User: The target is a DUF2508 family protein from Defluviitalea, possibly just one domain of it, and the binder is a nanobody.

Target sequence: MDLRTQWSSQYVHLDDQCLLSEIDKVKKDVESTQKWIEELENKKDSVEYLHKKMAKLAFGFAREKHQILSQEAHRRGLIS

Starting nanobody: QVQLQESGGGLVQAGGSLRLSCAASGRTFSIYIMGWFRQAPGKEREFVAAVMWSDGRAYYADSVKGRFTISRDNAKNTVFLQMNSLKPEDTAVYYCAGLYRVSSGGTETPVGYWGKGTQVTVSS

Modelled complex:
């Protein structure tokens, strides 16, 4: 079962308030991980640059989760 | 202010198993993702595995898929690496790595940490 199927089955059961709160949390994760990836580009000569691999995994996870949560909120008419 | 402490390294024969642990301590915020890298003599440090803290989703380097399993214990802020079917090519220093959320000025930014490493040696 892929991430989209797993997340969709979990999120149909959240009430509207919980769903919108989760979307806000995940949006902040997308923004934070993206910013951190950008900052790491300035550290290519250091061991800190190797964290970029995990930062990219976290960004991809958060972005897909945001898409799936937003699709459910849109289906409910809570967002455009 | 966060310290990552690895344990569980050692010497093992090819085909054997080891379990690594890494505990996060100090003033921790919230864990985003934790994982493992390794560095063999004369090579660059390379990604091994990572686990998303929120739901336990795991990611693996191709060279370890099917042999290694990463997991975490939320209550103890600890990540584990179960290494099975070990090969001489797995010989390396294994480093714990972690990304944590830090709130600053209304923005949350991941902060990254490394452990000191634990030696794993796989004899043929």
């Amino acid at each position: 079962m892929d991430l989209r199927t797993q997340w969709s089955s979990q999120y149909v059961h959240l009430d509207d308030q919980c769903l919108l709160s989760e979307i806000d949390k995940v949006k902040k994760d997308v923004e934070s991980t993206q910013k951190w990836i950008e900052e790491l580009e300035n550290k290519k000569d250091s061991v800190e640059y190797l964290h970029k691999k995990m930062a990219k995994l976290a960004f991809g996870f958060a972005r897909e989760k945001h898409q799936i949560l937003s699709q459910e909120a849109h289906r409910r008419g809570l967002i455009s | 202010q966060v310290q990552l402490q690895e344990s569980g390294g050692g010497l093992v024969q090819a085909g054997g198993s080891l379990r690594l642990s890494c505990a996060a301590s100090g003033r921790t915020f919230s864990i985003y993702i934790m994982g493992w890298f390794r560095q063999a003599p004369g090579k660059e440090r390379e990604f091994v595995a990572a686990v998303m803290w929120s739901d336990g989703r795991a990611y693996y380097a191709d060279s370890v898929k099917g042999r290694f399993t990463i997991s975490r214990d939320n209550a103890k802020n600890t990540v584990f690496l179960q290494m099975n079917s070990l090969k001489p090519e797995d010989t390396a220093v294994y480093y714990c790595a972690g990304l944590y959320r830090v709130s600053s000025g209304g923005t949350e930014t991941p902060v990254g940490y490394w452990g000191k490493g634990t030696q794993v040696t796989v004899s043929s």

What is the site like?

Model: It is helical, with a largely hydrophobic surface formed by the target's Trp36, Leu50, Met54, Leu57 and Phe61, alongside polar Asp29 and His51. All three CDRs and some framework residues touch it. Numbering is sequential along each chain, not by an antibody scheme. All structures and binding effects here are computed, not measured.

User: Each mutant builds on the best so far, the working design. Would L99V with V111W, in CDR3, help or hurt?

Model: Hurt, and badly, the predictions say. The binder's Leu99 lies against the target's Trp36, His51, Met54 and Ala55, while Val111 only grazes Trp36. The mutant has no reliable docking position. Valine may be too short or tryptophan too bulky.

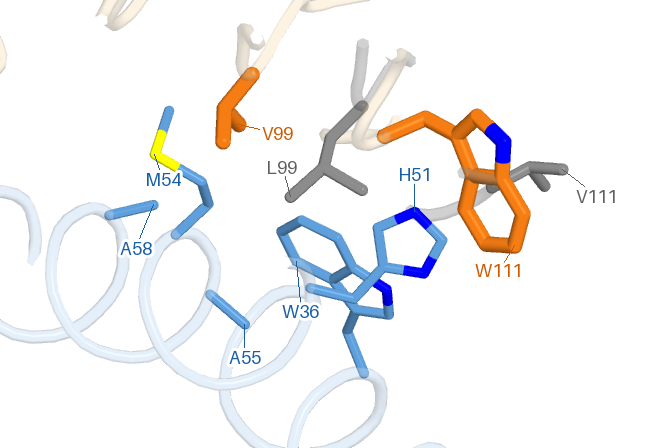
L99V and V111W near the target's Trp36, His51 and Met54, with old side chains gray, new ones orange and target residues blue. Only one of the repeated predictions is pictured each time, with dashes for its possible hydrogen bonds; the text goes by what most predictions agree on, which may be fewer bonds.

User: Is L99I with V111Y worth pursuing?

Model: No, its predicted binding is far worse, again without a dependable placement. Isoleucine matches leucine's size but branches nearer the backbone, which might spoil the fit against the target's Trp36 and Met54. The new aromatic ring could equally be responsible.

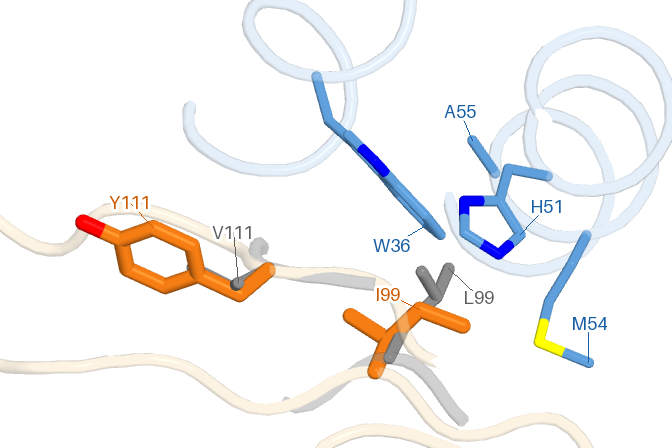
L99I and V111Y with the target's Trp36, His51, Met54 and Ala55.

User: Following T109S and P110F, how does the binder compare with the working design?

Model: It is predicted to bind far worse. Neither residue at binder position 109 keeps a steady contact. Phe110 retains proline's packing on the target's Ser32 and Trp36 and adds Thr33, but loses the backbone hydrogen bond to Trp36. The binder's Leu99 also leaves target Ala55, and its Trp114 stops hydrogen-bonding to His51.

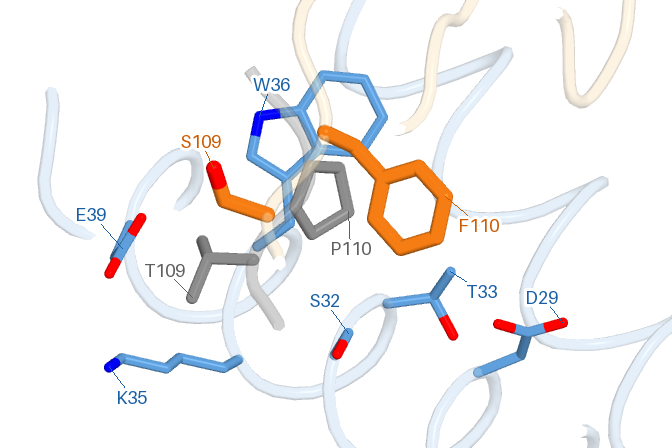
P110F and T109S with the target's Ser32, Thr33 and Trp36.

User: With Y32T and A97L, is binding tightened or loosened?

Model: Loosened, by the look of the prediction. In CDR1, Tyr32 hydrogen-bonds to the target's Asp29 and packs against it and Thr33, whereas threonine hardly reaches them. Binder Leu97 adds target His51 to alanine's Met54 contact, and other contacts shift both ways. Losing the ring may cost more than leucine adds.

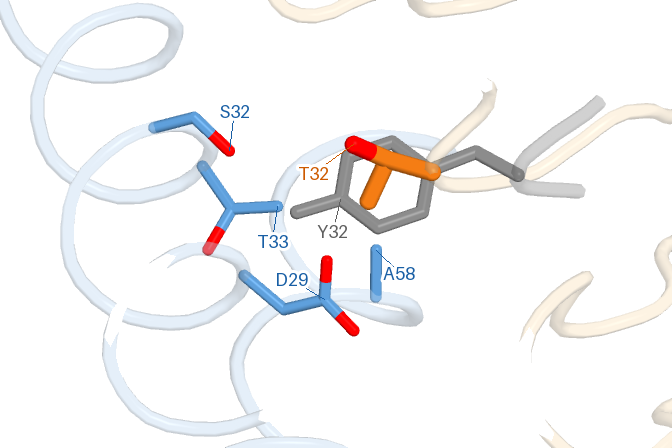
Y32T with the target's Asp29, Ser32, Thr33 and Ala58.

User: Would P110F alone help or hurt?

Model: It is expected to hurt greatly. Proline rests on the target's Ser32 and Trp36, and with phenylalanine no convincing complex emerges. Perhaps CDR3, in this version of the binder, relies on proline's stiffness.

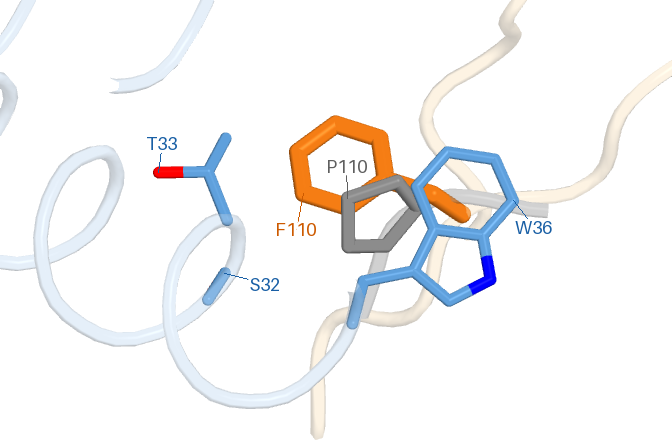
P110F with the target's Ser32, Thr33 and Trp36.

User: Is R57H with G112S worth pursuing?

Model: No, modelled binding is much weaker, and the placement is uncertain. In CDR2, Arg57 lies along the target's Leu3 and Phe61, while Gly112 in CDR3 brushes Trp36 and His51. Histidine shortens the reach and serine adds a polar group beside rings, but their effects can't be separated.

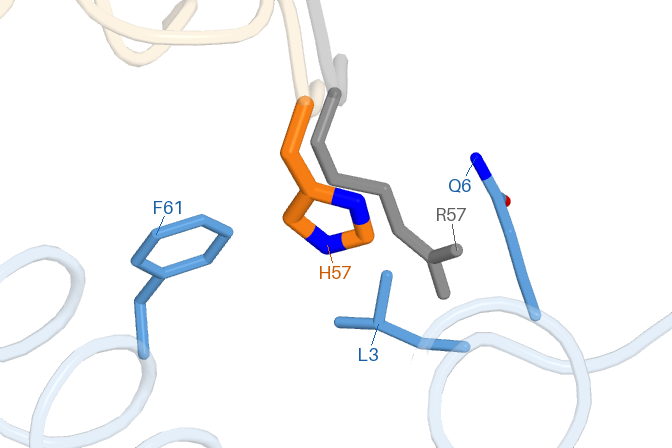
R57H with the target's Leu3, Gln6 and Phe61.

User: Following Y32F and D55E, how does the binder compare?

Model: It is predicted to bind better, and becomes the working design. Phe32 gives up the hydrogen bonds to the target's Asp29, but still packs on Asp29 and Thr33 and adds Ala58. In CDR2, Asp55 only packs on target Phe61; the longer Glu55 also packs against and hydrogen-bonds to Trp7, and forms a salt bridge with Lys65. That reach plausibly helps, though neither change is tested alone.

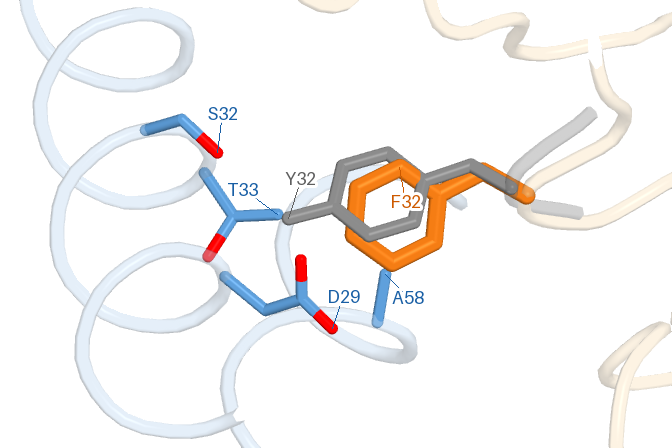
Y32F with the target's Asp29, Ser32, Thr33 and Ala58.

User: With S54T and Y59R in CDR2, is binding tightened or loosened?

Model: Loosened, according to the model. Ser54 skims the target's Phe61, and threonine has no lasting contact. Arg59 keeps tyrosine's contact with target Leu57 and adds Phe61, which the binder's Glu55 loses. Despite small gains elsewhere, a charged side chain may suit this hydrophobic patch less well than a ring.

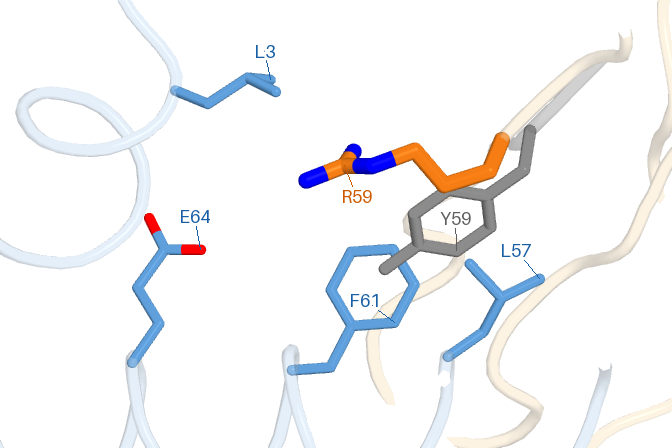
Y59R with the target's Leu3, Leu57, Phe61 and Glu64.

User: Would G112A help or hurt?

Model: Neither, really, in the predictions, so glycine stays. Alanine turns slight contact with the target's Trp36 and His51 into real packing, but the binder's Tyr113 loses its backbone hydrogen bond to His51. The two effects may cancel.

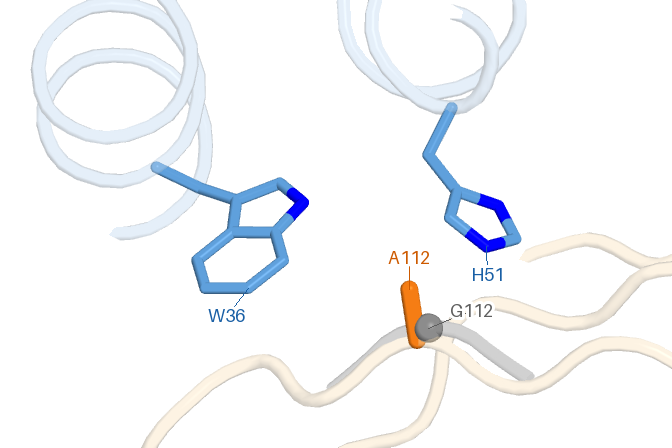
G112A with the target's Trp36 and His51.

User: Is R57Y worth pursuing?

Model: Not for binding, which is predicted to stay about the same. Tyrosine preserves the packing on the target's Leu3 and Phe61 but drops the salt bridge Arg57 makes with Glu64 in the working design. That suggests the packing matters more than the charge. Arginine stays.

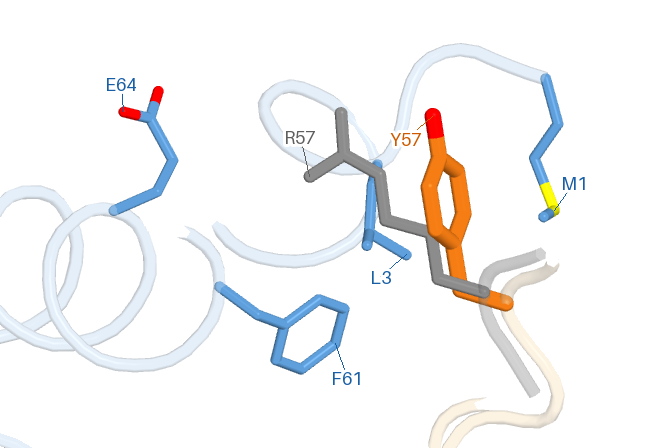
R57Y with the target's Met1, Leu3, Phe61 and Glu64.

User: Following I33S and L99R, how does the binder compare?

Model: Its computed binding is far worse, with no trustworthy pose. The binder's Ile33 covers the target's Met54 and Leu57, and its Leu99 meets Trp36 and Ala55. A small polar group and a charge probably make poor substitutes on so greasy a surface.

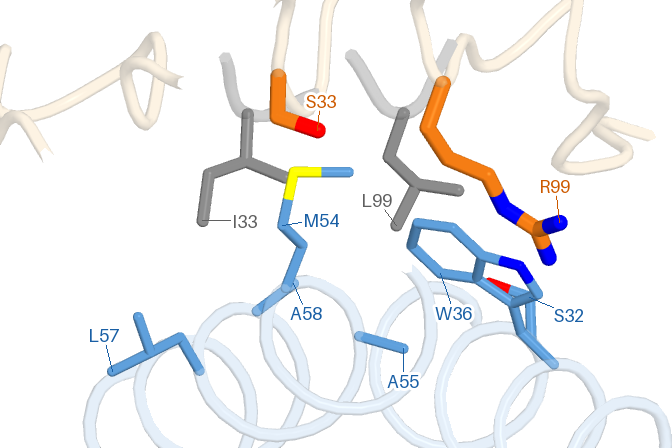
L99R and I33S with the target's Trp36, Met54, Ala55 and Leu57.

User: With S54R and P110F, is binding tightened or loosened?

Model: Tightened, the predictions indicate, and both changes join the working design. Where serine only skims target Phe61, Arg54 forms a salt bridge with Glu22, though it sits near the like charges of Lys25 and Lys65. Phe110 adds target Thr33 to proline's Ser32 and Trp36 contacts, and its backbone hydrogen-bonds to Trp36. Since P110F alone is predicted to harm the starting nanobody, its effect seems to depend on the surrounding sequence. Neither change can take sole credit.

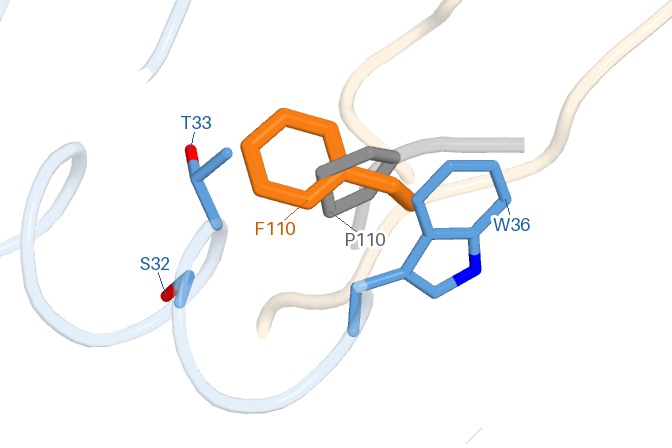
P110F with the target's Ser32, Thr33 and Trp36.

User: Would E55Q help or hurt?

Model: Hurt, by a wide predicted margin. Glutamine is nearly the same shape and still packs on the target's Phe61, but the salt bridge to Lys65 disappears. This points to the negative charge itself, which may also offset the binder's Arg54 lying near that lysine.

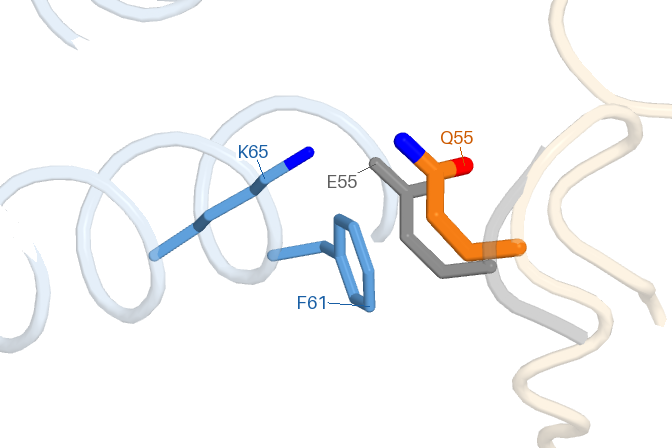
E55Q with the target's Phe61 and Lys65.

User: Is E55R with G98K worth pursuing?

Model: No, it is expected to bind far worse, and no clear pose emerges. Arginine replaces the acid paired with the target's Lys65, inviting repulsion. Lysine may also crowd the target's His51 and Met54, which Gly98 in CDR3 only just touches.

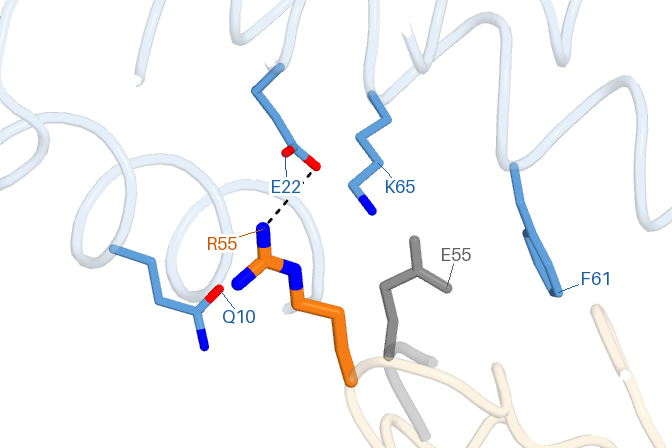
E55R with the target's Gln10, Glu22, Phe61 and Lys65.

User: Following G112R, how does the binder compare?

Model: It binds worse in the model. Unlike glycine, arginine packs on the target's Trp36, Leu40 and His51 and forms a salt bridge with Glu48, but it approaches positive Lys43. Meanwhile, the binder's Ile33, Leu99 and Phe110 lose target Ala58, Ala55 and Thr33, respectively. The long side chain may disturb the wider fit.

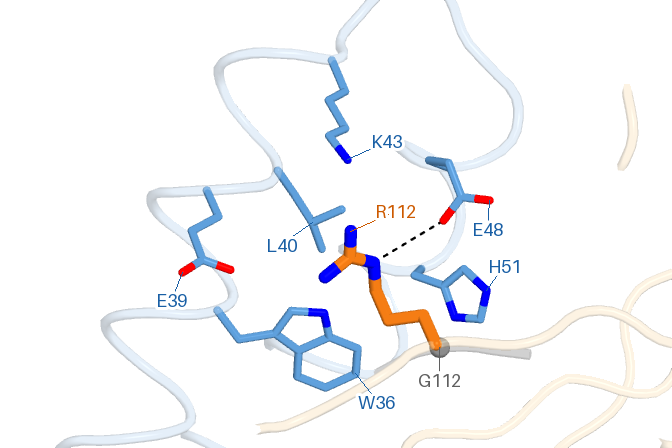
G112R with the target's Trp36, Leu40, Lys43, Glu48 and His51.

User: With E55D and S103R, is binding tightened or loosened?

Model: Greatly loosened in the prediction, with no credible placement. Aspartate keeps the charge but may reach the target's Lys65 less easily. However, the starting nanobody docks with Asp55, and Ser103 in CDR3 has no steady contact to lose, so the contacts don't settle the cause.

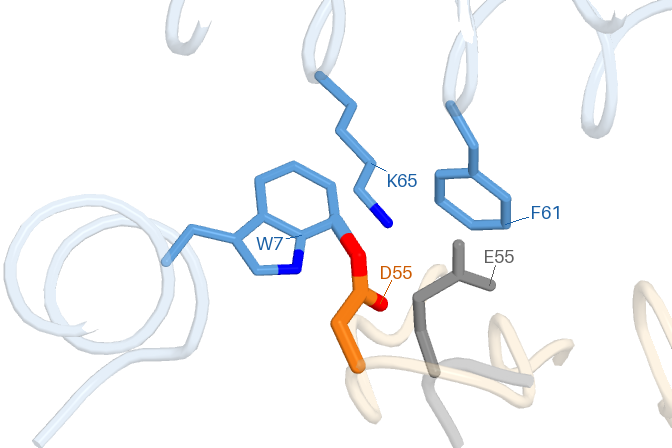
E55D with the target's Trp7, Phe61 and Lys65.

User: Would E108Q help or hurt?

Model: It is predicted to help, and enters the working design. In CDR3, Glu108 merely grazes the target's Ser32, while glutamine packs on it and hydrogen-bonds to both Ser32 and Asp29. A neutral amide can donate hydrogen bonds to an aspartate that glutamate would repel, which probably explains the gain.

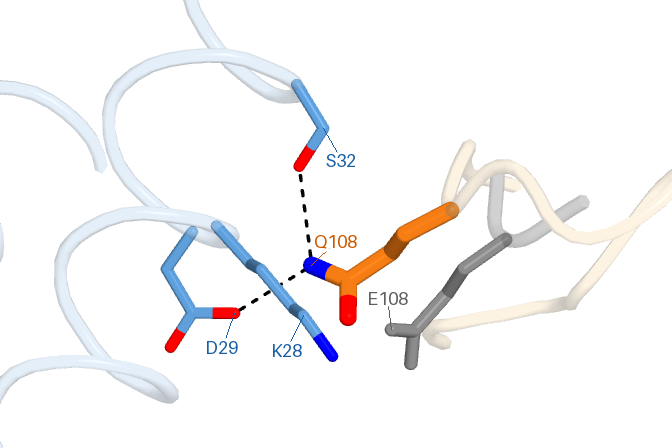
E108Q with the target's Lys28, Asp29 and Ser32.

User: Is R57N with F110R worth pursuing?

Model: No, predicted binding is far worse, and the binder has no settled position. Asparagine may be too short to replace Arg57 against the target's Leu3, Phe61 and Glu64. Arginine at binder position 110 swaps a ring for a charge beside target Thr33 and Trp36. Either could be costly.

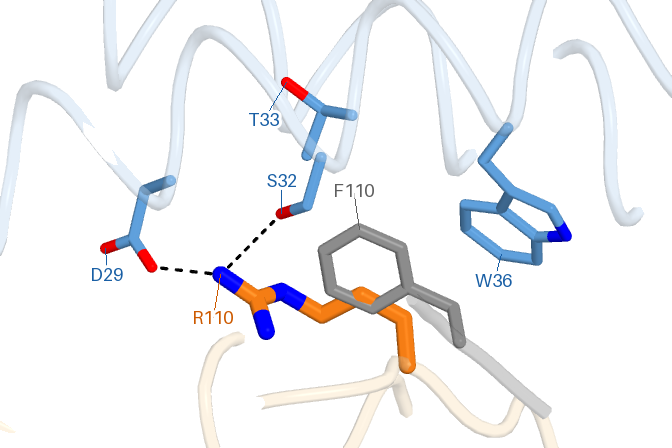
F110R with the target's Asp29, Ser32, Thr33 and Trp36.

User: Which design comes out best overall?

Model: The one carrying Y32F, S54R, D55E, E108Q and P110F. It is predicted to bind far better than the start, with a confidently modelled interface.

Final sequence: QVQLQESGGGLVQAGGSLRLSCAASGRTFSIFIMGWFRQAPGKEREFVAAVMWREGRAYYADSVKGRFTISRDNAKNTVFLQMNSLKPEDTAVYYCAGLYRVSSGGTQTFVGYWGKGTQVTVSS

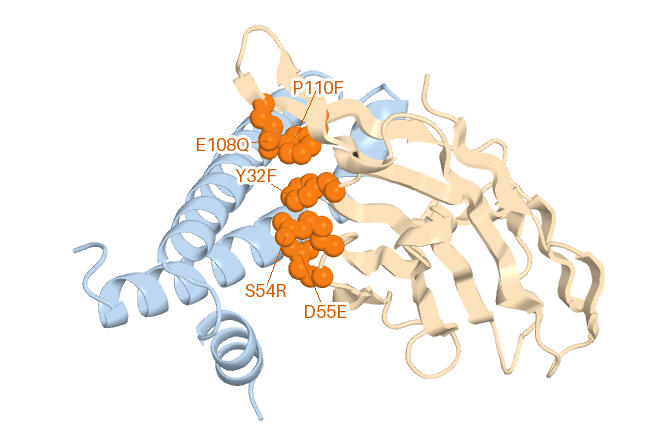
The final complex, with the target pale blue, the binder pale orange and side chains that differ from the start as orange spheres.

User: So what does this target want from a binder?

Model: The predictions favor a hydrophobic center. The binder's Ile33, Phe37, Phe47, Met52, Tyr59 and Leu99 cover the target's Trp36 and the stretch from Met54 to Phe61, while framework Trp114 meets Leu50 and His51. A ring at binder position 32 appears to suit target Asp29 and Thr33, and either arginine or tyrosine at 57 serves Leu3 and Phe61.

Around that center, they favor matched polar groups, most clearly the binder's Glu55 facing target Lys65 and its neutral Gln108 beside Asp29 and Ser32. Binder Arg54, reaching target Glu22, and Phe110, on Trp36, are supported only as a pair in the improved background.

They argue against removing the negative charge at binder position 55 or putting arginine at 112, where glycine or alanine fits. Replacing Leu99 also looks risky, though it is never changed alone. Extra contacts are not enough if the existing packing gives way.